Fitting a nanobody to a fungal pyrophosphatase

A protein surface that mixes charged and greasy groups poses an awkward problem: a binder has to cover the nonpolar patches without stranding nearby charges away from water. The site considered here, on inosine triphosphate pyrophosphatase from Cryptococcus neoformans var. neoformans serotype D, had that character, with acidic and basic residues on its helices and hydrophobic side chains on a loop.

Target sequence: MTSFVFVTGNANKLREVKAILAAGDSGIEVTSQSVDVPELQGTTQEIAIAKCKVAAEKLGTACVTEDTALCFEALNGLPGPYIKDFLANIGHEGLNTLLNGFPTTRATALCTFAYSPGPGEEPILFEGRTEGNIVPARGSKVFGWDPIFQPLEGGGRTYAEMDGEEKNKISHRYRALEKLRAYLSEQAK

Starting nanobody sequence: QLQLVESGGGLVQAGGSMRLSCAASRNIERMIMGWHRQAPGKQRELVAKIMILPTNYADSVKGRFTISRDNTKNTVYLQMNSLKVEDTAVYYCAADDLMYEEHMWGQGTQVTVSS

All structures and effects on binding were computed by a predictive model, and none was measured. Residues are numbered sequentially along each chain, without an antibody numbering scheme. Each design was built on, and compared with, the best one so far, called the baseline.

The first design put valine in place of Met51 in the nanobody's CDR2 loop, and predicted binding was far weaker. Methionine had lain against the target's Ala88, Asn89 and Gly91, where a helix gives way to a loop. With valine, the model could not place the nanobody reliably. A short, branched side chain probably could not span that surface.

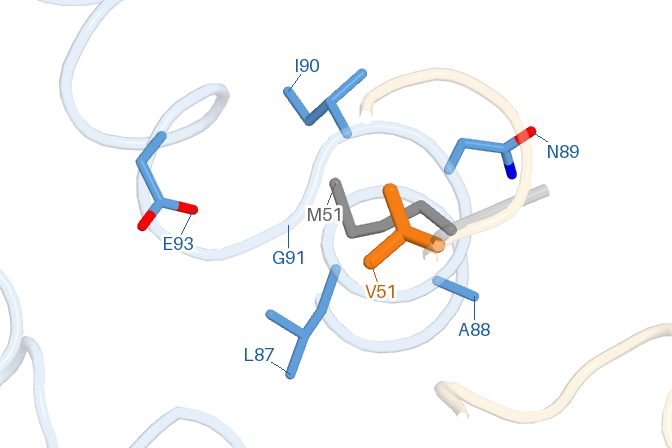
Valine in place of Met51 near target Ala88, Asn89 and Gly91, with the old side chain gray, the new one orange and target residues blue. Throughout, dashed lines are the polar contacts of just the one model drawn; the description keeps to bonds found in a majority of the models.

Tryptophan in place of Leu98, in CDR3, was predicted to be severely damaging. Leucine had nestled against target Lys84, Leu87 and Ala88, and no trustworthy arrangement emerged after the change. The large indole ring may have been too bulky for this helix face.

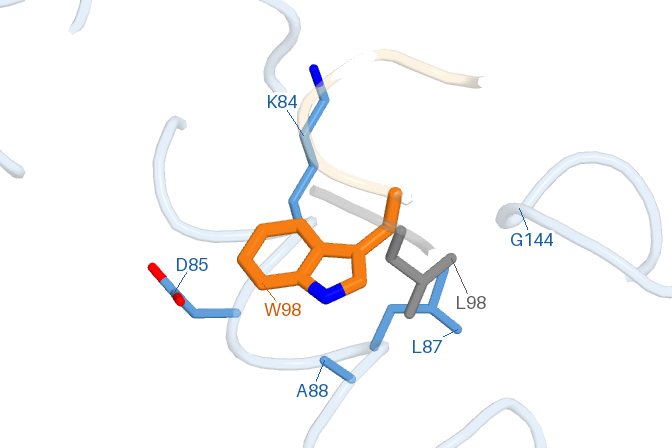
Tryptophan in place of Leu98, beside target Lys84, Leu87 and Ala88.

With glycine in place of His103 in CDR3, the modelled interface was essentially unchanged. Histidine's contact with target Phe143 all but vanished, and the binder also lost backbone hydrogen bonds to target Asn10 and packing against Lys13. These contacts appeared dispensable, but the starting sequence remained the baseline.

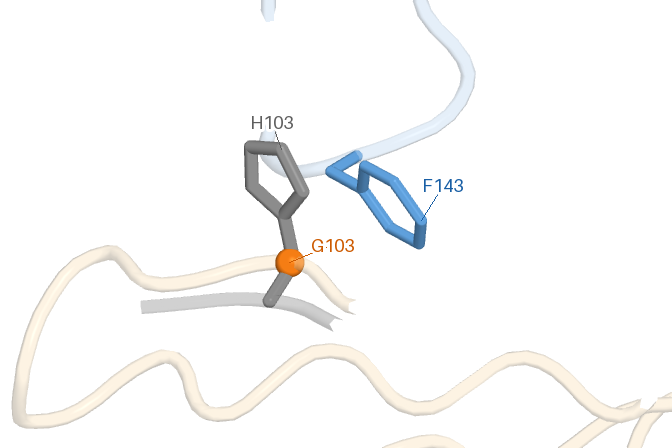
Glycine in place of His103, beside target Phe143.

Serine in place of Asn56 in CDR2 made predicted binding weaker. Asparagine had rested against target Glu93, which the shorter serine hardly reached. Elsewhere, the binder's Arg30 lost its salt bridges to target Glu39 and Asp85, and Met51 lost touch with target Ala88, suggesting a wider shift in fit.

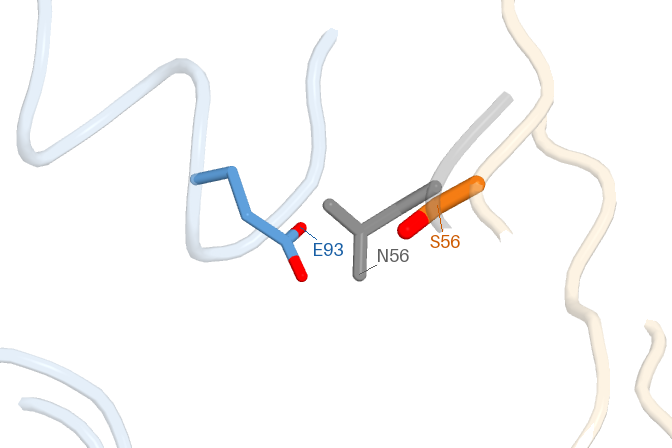
Serine in place of Asn56, beside target Glu93.

The next design combined glutamine in place of Met51 with aspartate in place of Glu101, and the modelled interface deteriorated sharply. In CDR3, Glu101 had formed salt bridges with target Lys13, Lys84 and Arg173. The new design had no dependable binding geometry. Aspartate keeps the charge but shortens its reach, while glutamine brings a polar amide to methionine's packing site, so either could have been responsible.

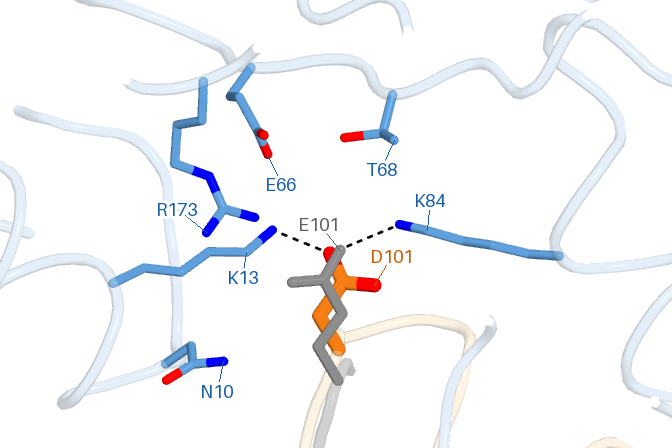
Aspartate in place of Glu101, among target Lys13, Glu66, Lys84 and Arg173.

Tyrosine in place of Ile52 in CDR2 was predicted to be damaging. It preserved the main-chain hydrogen bond to target Ala88 and the contacts with Ala88 and Asn89. Although hydrogen bonds appeared elsewhere, the binder's Lys49 lost its salt bridge to target Glu93, and Met51 came away from target Asn89 and Gly91. Accommodating the ring may have unsettled its neighbours.

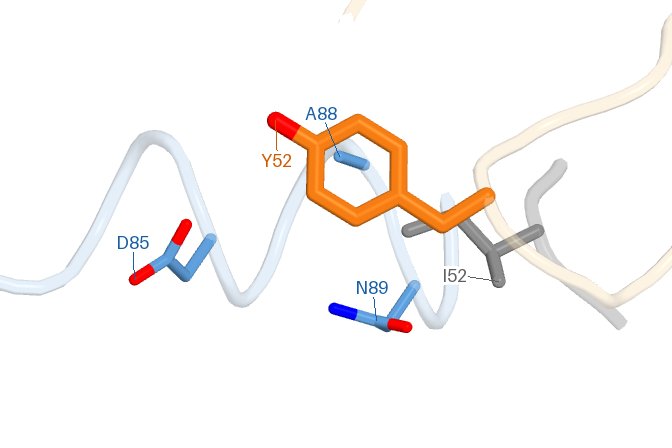
Tyrosine in place of Ile52, near target Asp85, Ala88 and Asn89.

With asparagine in place of Lys49, also in CDR2, predicted binding was much weaker. Lysine had paired with target Glu93, and without it the model found no convincing complex. A shorter, neutral amide cannot form that salt bridge, which probably helped anchor the loop.

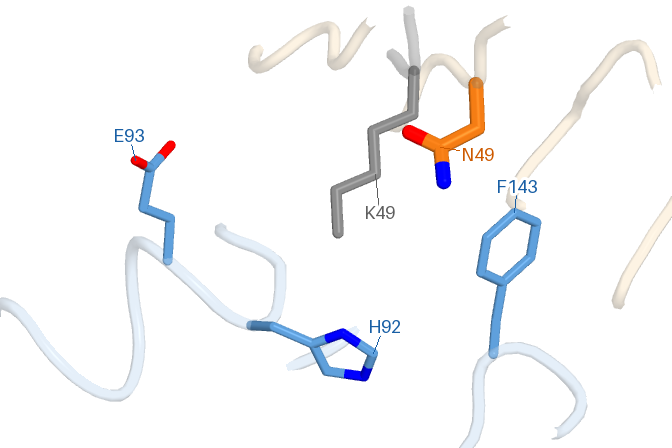
Asparagine in place of Lys49, near target His92, Glu93 and Phe143.

Glutamate in place of Tyr100 came together with glycine in place of His103, and the modelled interface improved. Both CDR3 changes entered the baseline. Position 100 kept its backbone hydrogen bond to target Asn10, while Gly103 only grazed target Phe143. Since the glycine alone had been neutral, the glutamate probably supplied the gain, by itself or in combination. The contacts did not reveal how.

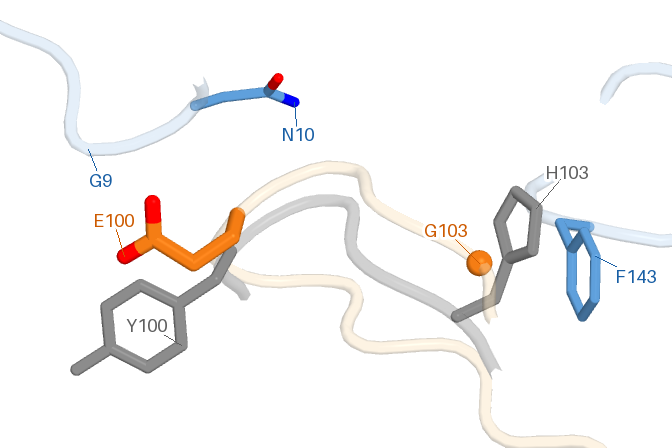
Glutamate in place of Tyr100 and glycine in place of His103, with target Gly9, Asn10 and Phe143.

Proline in place of Met99 in CDR3 was predicted to be tolerated, with no gain, and was not kept. Methionine had only brushed target Glu39 and Lys84, and proline stayed similarly marginal at Lys84. Some polar contacts disappeared elsewhere, but this side chain apparently had little packing to lose.

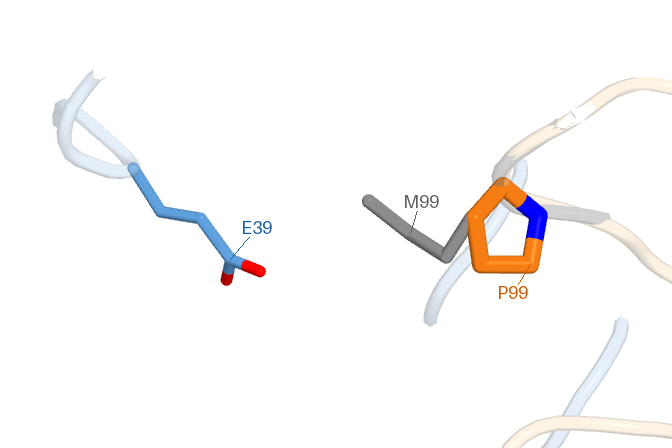
Proline in place of Met99, near target Glu39.

Asparagine in place of Pro54 in CDR2 gave stronger predicted binding and was carried forward. Proline had leaned on target Asn89, whereas asparagine lay against target Ile90 and hydrogen-bonded to its backbone. The binder's adjacent Leu53 also gained packing and a main-chain hydrogen bond with Asn89. Removing proline's rigid ring may have let the loop settle against the helix end.

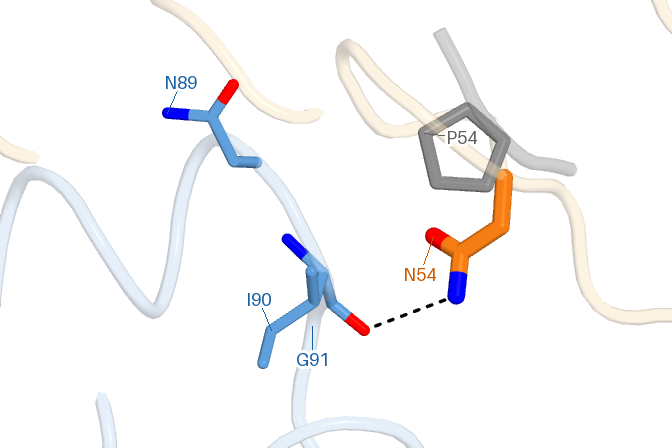
Asparagine in place of Pro54, beside target Asn89, Ile90 and Gly91.

Valine in place of Asp96, paired with histidine in place of Met99, was predicted to be highly damaging. Asp96 had touched target Phe143 and hydrogen-bonded to the backbone of Gly144, and in this baseline Met99 rested on target Lys84. With both CDR3 changes, the nanobody's placement became uncertain. Valine's side chain cannot hydrogen-bond, a plausible cause, though its effect was not separated from histidine's.

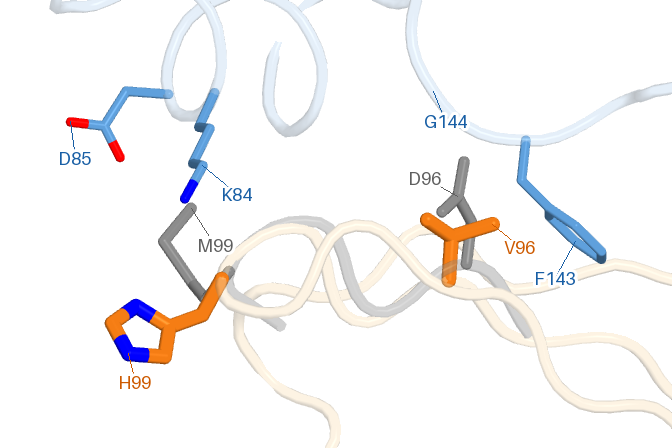
Valine in place of Asp96 and histidine in place of Met99, with target Lys84, Asp85, Phe143 and Gly144.

Histidine in place of Arg30 in CDR1, along with tryptophan in place of Leu98, left predicted binding far weaker. Arginine's salt bridges to target Glu39 and Asp85 were gone, and histidine found no lasting partner. Tryptophan touched target Lys84, Asp85 and Ala88 but missed Leu87, while the binder's Met51 lost packing. Tryptophan alone had already fared badly, so the cost of losing arginine remained unclear.

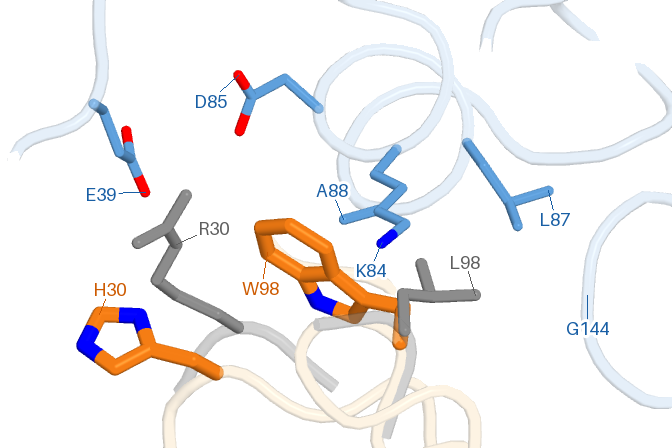
Histidine in place of Arg30 and tryptophan in place of Leu98, with target Glu39, Lys84, Asp85, Leu87 and Ala88.

When proline in place of Met99 was tried on the updated baseline, the modelled interface deteriorated. Methionine now had real contact with target Lys84, which proline scarcely maintained, and the binder's Asn54 lost its hold on target Ile90. The same change probably cost more because there was now more to disturb.

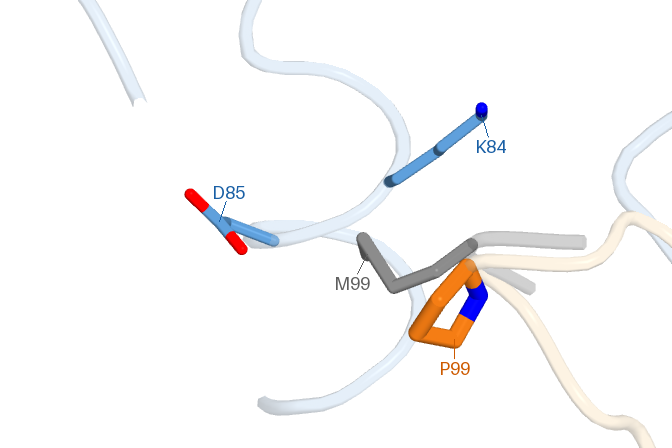
Proline in place of Met99, near target Lys84 and Asp85.

Serine in place of Asn56 also returned, and predicted binding was again weaker. This time serine replaced asparagine's packing with a hydrogen bond to target Glu93, and CDR3 gained contacts with target Gly9 and Thr68. However, the binder's Met51 parted from target Ala88 and Asn89, and its Leu53 lost the main-chain bond to Asn89. The new bonds apparently did not make up for a poorly seated CDR2.

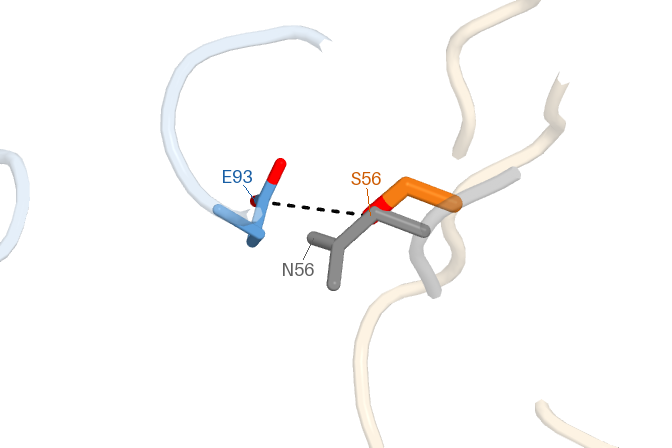
Serine in place of Asn56, next to target Glu93.

Glycine in place of Asn54 was predicted to be slightly advantageous and was kept. It gave up asparagine's contacts with target Ile90 and only skimmed Asn89, while the binder's Met51 lost contact with target Ala88. These losses did not explain the gain. Because both glycine and asparagine outperformed proline, backbone freedom may have mattered more here than side-chain contacts.

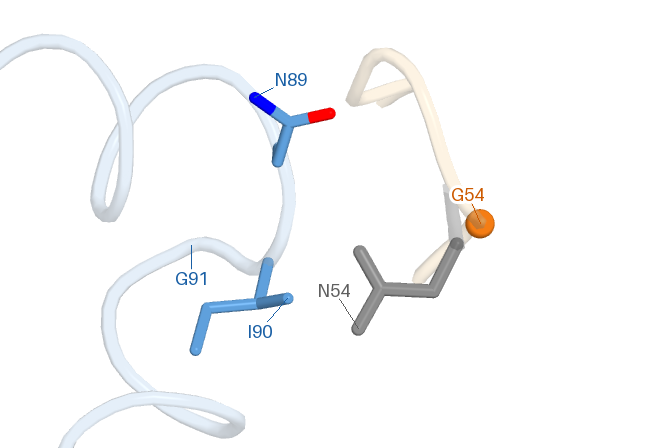
Glycine in place of Asn54, beside target Asn89, Ile90 and Gly91.

That design was the best overall, carrying glycine in place of Pro54, glutamate in place of Tyr100 and glycine in place of His103. Its interface was modelled with confidence, and its predicted binding was far stronger than the starting nanobody's.

Final nanobody sequence: QLQLVESGGGLVQAGGSMRLSCAASRNIERMIMGWHRQAPGKQRELVAKIMILGTNYADSVKGRFTISRDNTKNTVYLQMNSLKVEDTAVYYCAADDLMEEEGMWGQGTQVTVSS

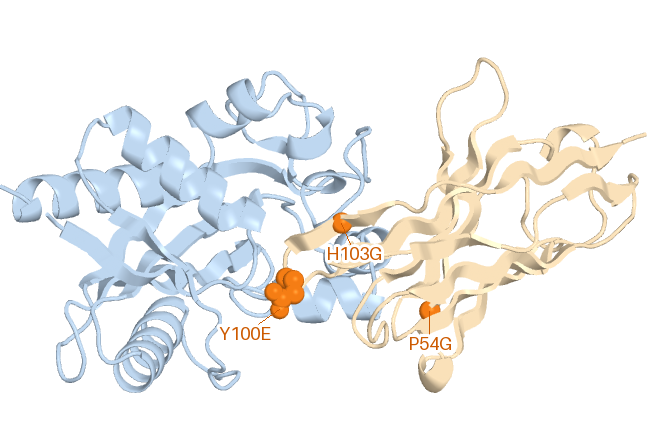
The whole final complex, with the target pale blue, the binder pale orange and side chains that differ from the start as orange spheres.

Taken together, the predictions favored a binder that closely followed the target from Lys84 to Glu93. That meant a long, flexible methionine at binder position 51, aliphatic side chains at 52 and 98, a positive lysine at 49 facing Glu93, and asparagine at 56. Glycine or asparagine at 54 went with an extra main-chain bond from Leu53, and glutamate at 100 was favored alongside glycine at 103.

The best model also retained contacts never tested singly: Arg30 with the target's acidic Glu39 and Asp85, Glu101 with its basic Lys13, Lys84 and Arg173, and Asp96 and Trp105 with its loop from Val142 to Gly144. The predictions argued against large aromatic rings at binder positions 52 and 98, shorter side chains at 49, 51 and 56, and proline at 54 or, once methionine there had engaged the target, at 99.